The starting design is a helical 74-residue minibinder that lays its second helix against a tRNA-uridine aminocarboxypropyltransferase from Gammaproteobacteria. Every structure and effect described here comes from a computed assessment of the interface, not from measurement.

Target, possibly one domain of the enzyme: MRIHNVHRLAIQRLADSTKPFKARGGRLIRCDYCMLGKQFCICEHQPLVKSTAGFMLVMFDYEMIKPSNTGRLIADVIEDTFAYQWSRTEPNQEMIDIINQDCWQPFIIFPEEYVVERERVQTGPLIIESGKRPLYILLDGSWREAKKMFKKSPWLEDIPVISFDPDVVSQYQIRKAAKDNQLATAEVASLVLGHHGEALNADILGCWFDVFRERYLAGTKQLNVGVDAALKRLQTLTV

Starting binder: QSPEELFEIQDKMSSFQAWFMLKQMNPEDRKIFIKFLDSDDPDDLSPSELATIKFILNFFFGFFGDDFDDFFLQ

Predicted complex (target, then binder):
């Protein structure tokens, strides 16, 4: 299992806390990395893909230590995944330096309903400049938290926004193995990869989310139905 | 079922989840739901607006006051 930036951020956030974090299922003994109950740990099955994409997770307050967070799953699969806790007044300079590196072409994945400057929203195919790679920035938090991060981060102001056509989201929901009327952060990243032409990597990340979801539900509801169905599917997608 | 419980669900709902739900609403319900998403105080919403929010959340998540947190992935 590869240790990545979301793992390191979570360890740091816990070390900085003056109070114990209390999660759902409060007495459950959890894996320090995937945060599933230890008997449901998936870390030995972690896939890694070669992708042209990078991801930047800007995480509100406790997001990186929540057992239910799925942004961590992006970092499991995509090697060039960066993660930082958001600060309104003291943004991390390393984060800003990465966003501004010449090798990256940043895009914010964000609901278009809150974008005042409509020109900023990309609606067609992504055009990546020669010599650059896309860096997809995700503001990981609740609606109000993500809106605050978007509005109160001057270092984001000139970065174009990607939002999804409703038809793309609807087609994804038709194809889901578990039709549950929900859309997690990891699923958004899978859609972004598919839209950018990395169909196999999108399938692997989507399947990795399904593996996590099966084990997460098994741990919280003590369900036994199809515990490893997604894991078997993942093994057929990877070498 | 209380207004406080609705706002607990709001806090657990990621921006992407909220966005996905908004895309499936008629324009009238969408306006009410955006008002809810932008608020941190139940008193900002009328009783009829709160009833609409309750109906919408039940449609997407299937219950209130049960194990509503157990199935949330963010």
């Amino acid at each position: 299992m590869r240790i990545h930036n979301v793992h390191r951020l979570a360890i740091q956030r816990l070390a900085d806390s003056t109070k114990p974090f209390k999660a759902r299922g409060g007495r459950l003994i959890r894996c320090d990395y995937c945060m599933l109950g230890k008997q449901f740990c998936i870390c030995e099955h972690q896939p890694l893909v070669k992708s042209t994409a990078g991801f930047m997770l800007v995480m509100f307050d406790y997001e990186m230590i929540k057992p239910s967070n799925t942004g961590r799953l992006i970092a499991d699969v995509i090697e060039d995944t960066f993660a930082y806790q958001w600060s309104r007044t003291e943004p991390n300079q390393e984060m800003i330096d990465i966003i501004n590196q010449d090798c990256w072409q940043p895009f914010i994945i964000f609901p278009e309903e809150y974008v005042v400057e409509r020109e900023r929203v990309q609606t067609g195919p992504l055009i990546i400049e020669s010599g650059k790679r896309p860096l997809y920035i995700l503001l990981d938090g609740s609606w109000r938290e993500a809106k605050k991060m978007f509005k109160k981060s001057p270092w984001l102001e000139d970065i174009p926004v990607i939002s999804f056509d409703p038809d793309v989201v609807s087609q994804y929901q038709i194809r889901k193995a578990a039709k549950d009327n929900q859309l997690a952060t990891a699923e958004v990243a899978s859609l972004v990869l598919g839209h950018h032409g990395e169909a196999l990597n999108a399938d692997i990340l989507g399947c990795w989310f399904d593996v996590f979801r099966e084990r997460y539900l098994a741990g919280t509801k003590q369900l036994n139905v199809g515990v490893d169905a997604a894991l078997k599917r993942l093994q057929t997608l990877t070498v | 079922q209380s207004p406080e419980e609705l706002f607990e669900i709001q806090d657990k709902m990621s921006s992407f989840q909220a966005w996905f739900m908004l895309k499936q609403m008629n324009p009238e319900d969408r306006k009410i739901f955006i008002k809810f998403l932008d608020s941190d105080d139940p008193d900002d919403l009328s009783p009829s607006e709160l009833a609409t929010i309750k109906f919408i959340l039940n449609f997407f998540f299937g219950f209130f006051g049960d194990d509503f947190d157990d199935f949330f992935l963010q």

From helix 2, the binder's Phe16 sits among target Ile109, Leu138, Thr185 and Val188, while Gln17 and Phe20 meet the target's 181–183 loop. Helices 1 and 3 engage target Trp143 and Arg144, and the tail reaches target Ser68 and the helix bearing Phe209. Each variant is built on and compared with the reference, the best design so far.

The first variant, Q17A with L37F and D69E, is computed to be strongly unfavorable. No reliable pose emerges. Alanine cannot make the side-chain hydrogen bonds from binder Gln17 to the backbone of target Asn181 and Leu183, a plausible cost, though phenylalanine in helix 3 might also crowd target Trp143.

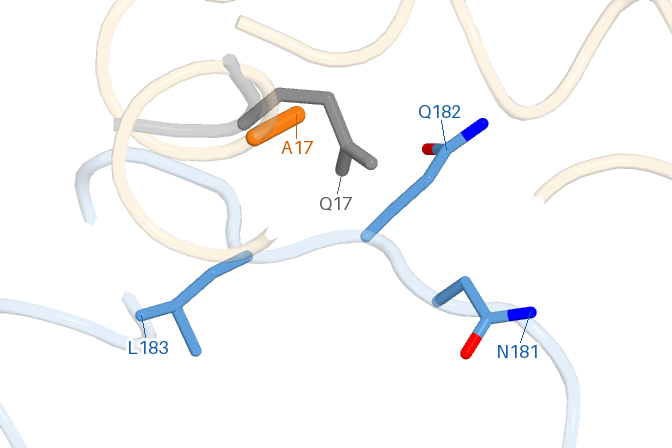
Q17A beside target Asn181, Gln182 and Leu183, with the old side chain gray, the new one orange and target residues blue. These views use one predicted model apiece and draw its polar contacts as dashes; a bond that most other predictions lack is treated as absent in the text.

In the tail, F72L and L73F come out about neutral. Binder Leu72 remains peripheral, while Phe73 keeps leucine's contacts with target Phe209, Phe212, Arg213 and Tyr216 and adds Leu217. The patch seems to accept a ring without rewarding it, and the reference stands.

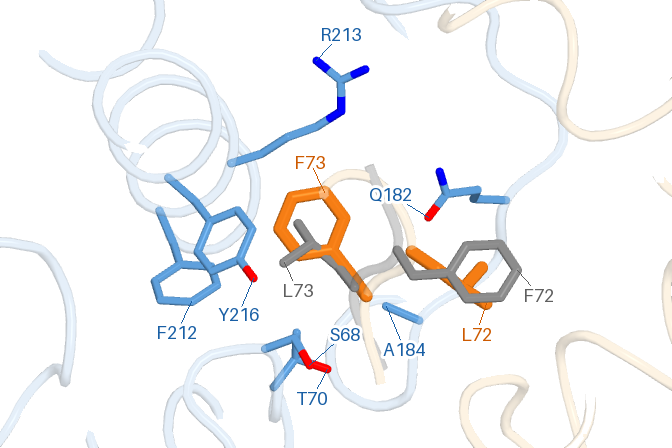
L73F and F72L near target Ser68, Gln182, Phe212, Arg213 and Tyr216.

Combining F16W with D38V is computed to be very unfavorable. The complex cannot be placed with confidence. Tryptophan may be too bulky for the site around target Ile109, and valine in helix 3 cannot reproduce binder Asp38's hydrogen bond to target Trp143 or its salt bridge with Lys147.

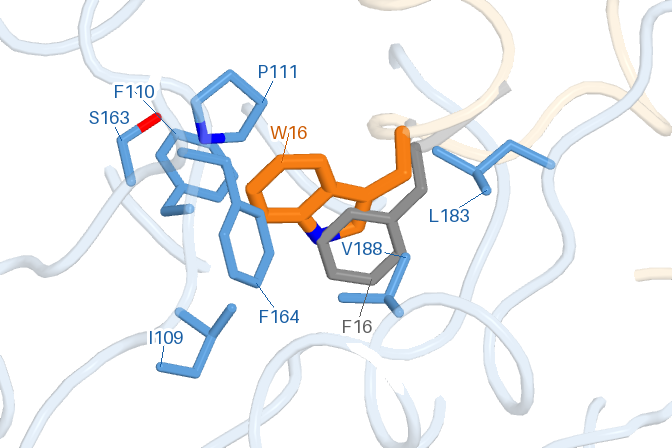
F16W with target Ile109, Phe110, Pro111, Phe164 and Val188.

For W19L with S39E, the computed effect is heavily unfavorable. Again the pose is uncertain. Leucine offers less surface than binder Trp19 laid against target Pro111, Ser163 and Phe164, while glutamate alters a loop whose backbone bonded to target Arg144. Either could be responsible.

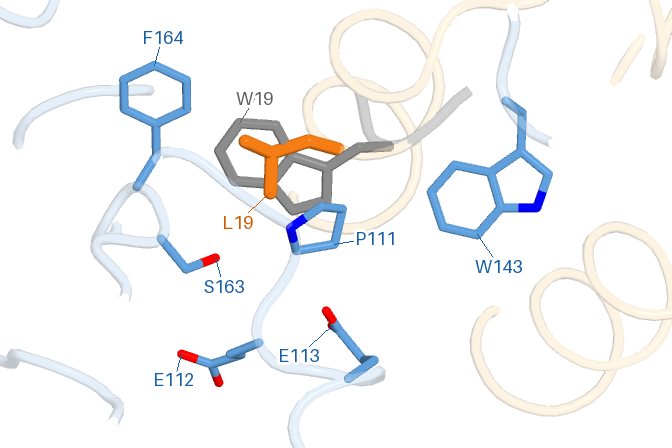
W19L near target Pro111, Ser163 and Phe164.

S15P together with L73I is computed to be unfavorable. Early in helix 2, binder Pro15 packs against target Phe110, Pro111, Trp143 and Ala146, but serine's backbone hydrogen bond to Gly141 disappears. In the tail, Ile73 loses target Ser68 and Phe212, perhaps because its branched shape fits less well.

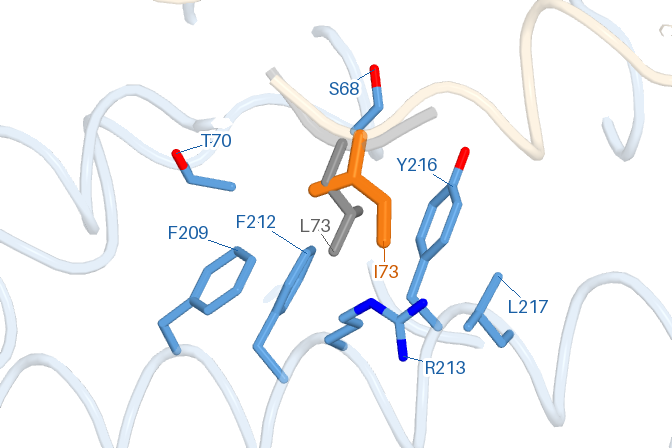
L73I beside target Ser68, Phe209, Phe212, Arg213 and Tyr216.

The next variant carries K23L and D69L and is unfavorable by the calculation. Binder residue 23 trades salt bridges with target Glu112 and Glu113 for packing on Phe164 and Val169, and Leu69 in the tail finds no lasting partner. The pose shifts and binder Gln17 loses both hydrogen bonds to the target loop, which may outweigh the new packing.

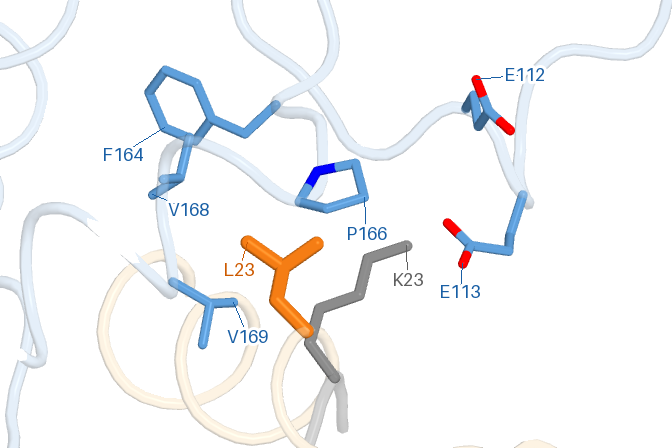
K23L among target Glu112, Glu113, Phe164 and Val169.

A strongly unfavorable result is computed for A18Y with D40S. Binder Tyr18 rests on target Trp143 as alanine did, and loop residue 40 still only grazes target Arg144. The larger ring may nudge helix 2, since binder Phe16 loses target Ile109 and Phe20 loses Gln182, but the contacts hardly explain so large a drop.

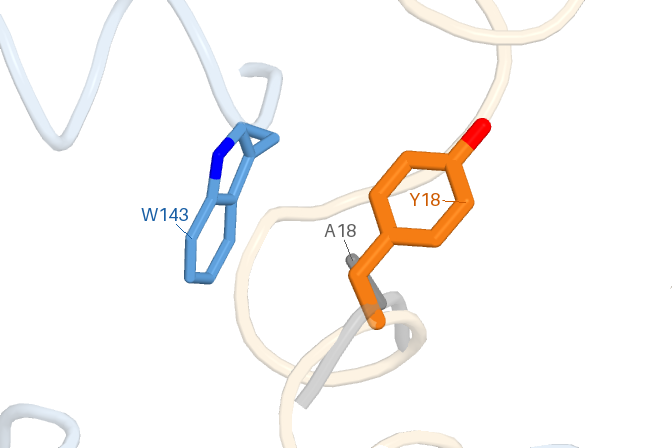
A18Y beside target Trp143.

Q17N paired with F20L is computed to be markedly unfavorable. Binder Asn17 holds the backbone of target Leu183 but loses Asn181, consistent with its shorter reach. Leu20 touches the same residues as phenylalanine, including target Val169 and Gln173, though it probably fills the space less fully.

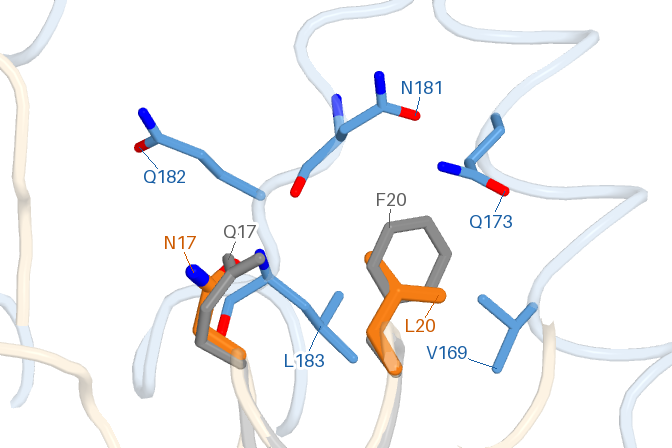
F20L and Q17N with target Val169, Gln173, Asn181, Gln182 and Leu183.

F16Y with Q74R is computed to be favorable. Binder Tyr16 keeps phenylalanine's packing and adds hydrogen bonds to the backbone of target strand residues Ile109 and Leu139, so this greasy site apparently has polar partners for a hydroxyl. At the C-terminus, Arg74 preserves glutamine's backbone bonds and forms a salt bridge with target Glu63, despite the nearby positive Lys66. Either mutation could supply the gain, and both enter the reference.

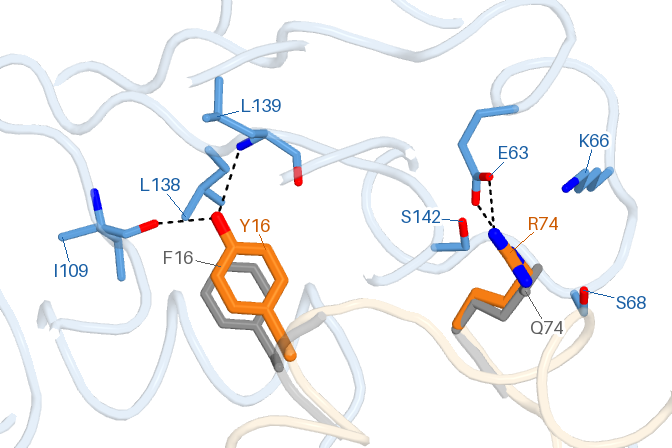
Q74R and F16Y with target Glu63, Lys66, Ser68, Ile109, Leu138 and Leu139.

Adding F20Y and K23I gives a favorable computed result. Binder Tyr20 keeps the same neighbors, and its hydroxyl may suit target Gln173 and Asn181. Ile23 gives up the salt bridge with target Glu112 to pack on Pro166 and Val169. Leucine made a similar trade in an unfavorable variant, so hydrophobicity alone is no guarantee; side-chain shape or the accompanying mutation may make the difference. Both mutations are carried forward.

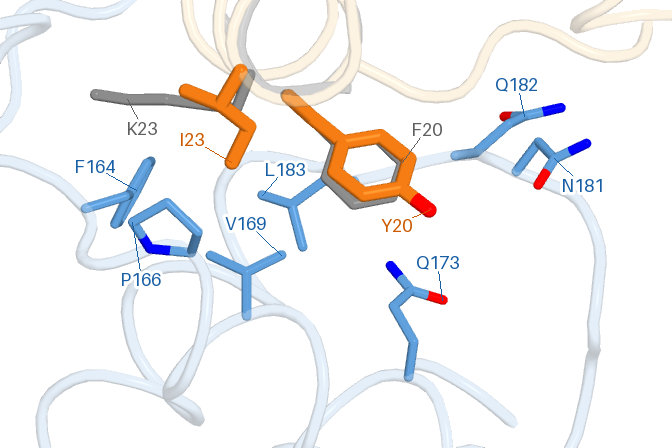
F20Y and K23I near target Pro166, Val169, Gln173 and Asn181.

With W19M and D70E, the computed outcome is essentially unchanged. Flexible methionine keeps tryptophan's contacts with target Pro111 and Phe164 and adds Ile109, Phe110 and Ser163. In the tail, binder residue 70 lets go of target Thr220. Gains and losses may cancel, and neither mutation is kept.

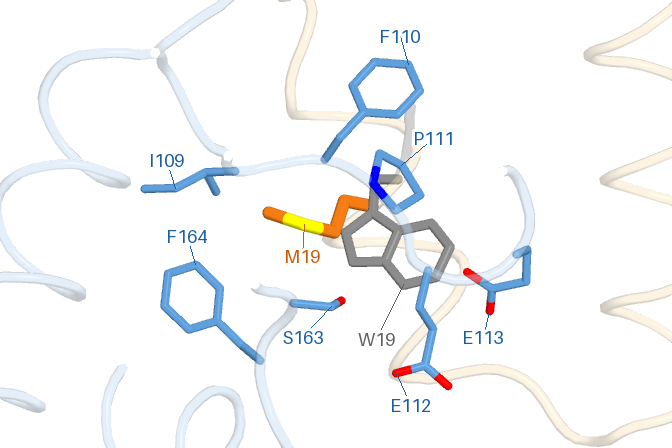
W19M among target Ile109, Phe110, Pro111, Ser163 and Phe164.

The combination of K12H, W19M and Q24M is computed to be favorable. Binder Met19 makes the same broader contacts, and His12 in helix 1 merely brushes target Ser142. Where binder Gln24 had no steady partner, methionine joins Ile23 on target Pro166 and Val169. That added nonpolar packing is an appealing explanation, although no variant isolates it. All three mutations pass into the reference.

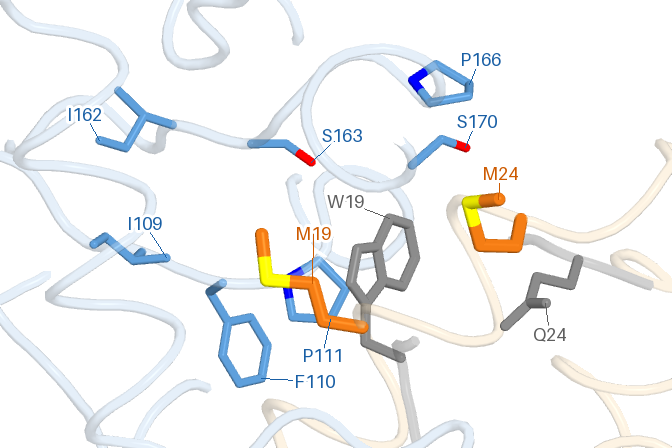
W19M and Q24M with target Ile109, Phe110, Pro111, Ser163 and Pro166.

D66K and D69E, both in the tail, make little computed difference. Binder residue 66 stays off the target with either charge, while the longer Glu69 reaches target Arg24 without forming a salt bridge. These positions look peripheral, and the reference is retained.

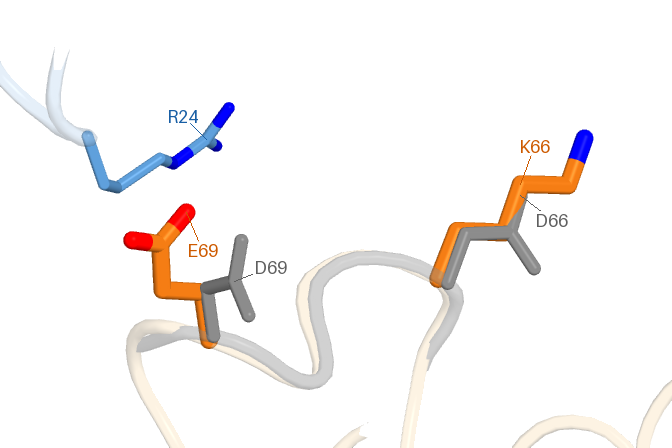
D69E and D66K, with target Arg24.

Introducing S15Y and L22M is computed to be sharply unfavorable. Binder Tyr15 exchanges serine's hydrogen bond to the backbone of target Leu139 for one to Ile109, and packs more widely, on Phe110, Pro111 and Ala146. Met22 moves from target Glu113 toward Tyr114 and Trp143. Binder Met19 and Met24 each lose a partner, so the extra bulk may unseat helix 2.

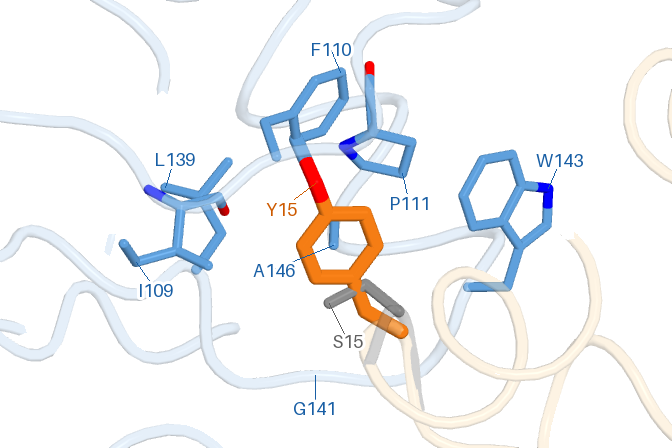
S15Y among target Ile109, Phe110, Pro111, Leu139, Trp143 and Ala146.

M24F with F61Y proves unfavorable in the calculation. Binder Phe24 keeps target Val169 but loses Pro166, suggesting that a rigid ring follows this surface less well than methionine. In helix 4, Tyr61 stays at the fringe of the target's Asn181 loop, as phenylalanine did.

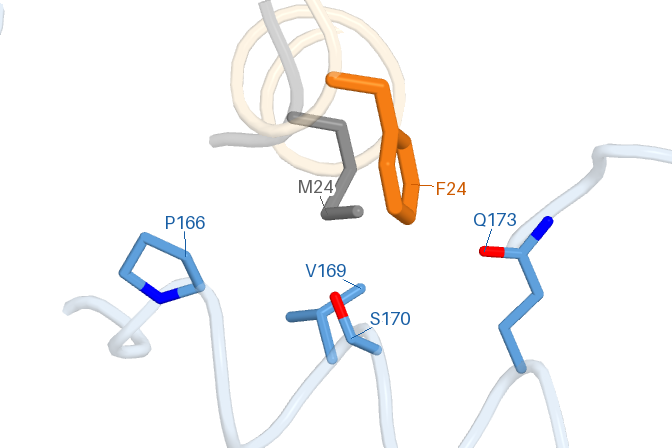
M24F near target Pro166, Val169 and Gln173.

The helix 3 mutations R30H and L37Y are computed to be strongly unfavorable. Binder His30, shorter and mostly uncharged, still touches target Glu113 but lacks arginine's salt bridge. Tyr37 packs on target Trp143 without the backbone hydrogen bonds that Leu37 made to Trp143 and Lys147. Both losses could contribute.

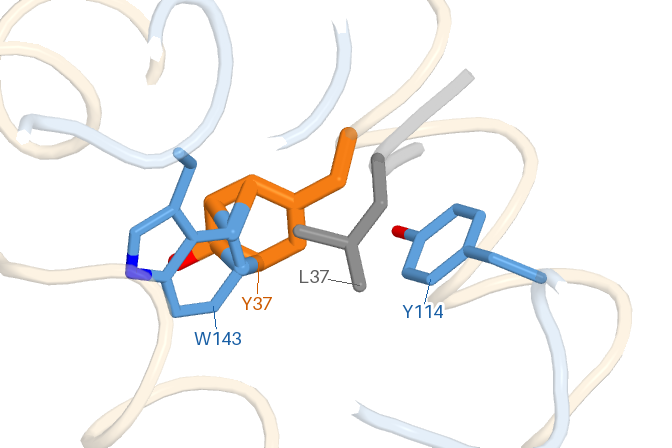
L37Y beside target Tyr114 and Trp143.

The best design overall carries K12H, F16Y, W19M, F20Y, K23I, Q24M and Q74R. It is computed to be far more favorable than the start, with a confidently predicted interface.

Final binder: QSPEELFEIQDHMSSYQAMYMLIMMNPEDRKIFIKFLDSDDPDDLSPSELATIKFILNFFFGFFGDDFDDFFLR

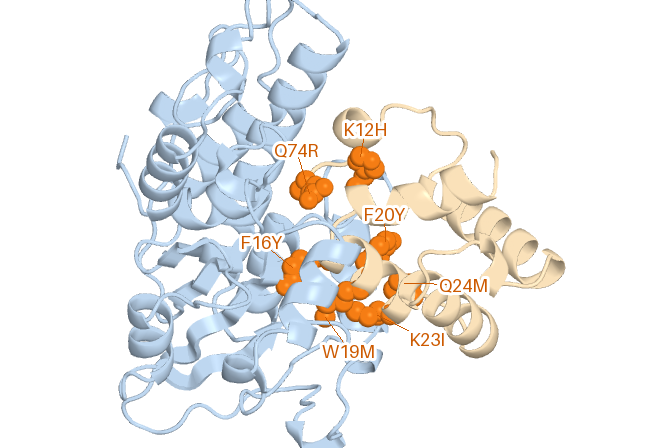
The final complex, with the target pale blue, the binder pale orange and side chains that differ from the start as orange spheres.

The predictions favor an interface carried by helix 2, although mutations always came in groups and individual preferences remain inferences. The binder does best with tyrosine at 16, packing while bonding to the backbone of target Ile109 and Leu139, and with glutamine at 17 and an aromatic ring at 20 against the target's 181–183 loop. Methionine at 19 suits the surface around target Pro111 and Phe164, and isoleucine at 23 with methionine at 24 covers Pro166 and Val169.

Around that core, the models favor binder Asp11 facing target Arg144, Arg30 facing Glu113, Leu37 against Trp143, leucine or phenylalanine at 73 by Phe209, and Arg74 facing Glu63. They argue against shortening binder residue 17, replacing the small residues at 15 and 18 with tyrosine, putting tryptophan at 16, or placing rings at 24 and 37, even where a substitution adds contacts.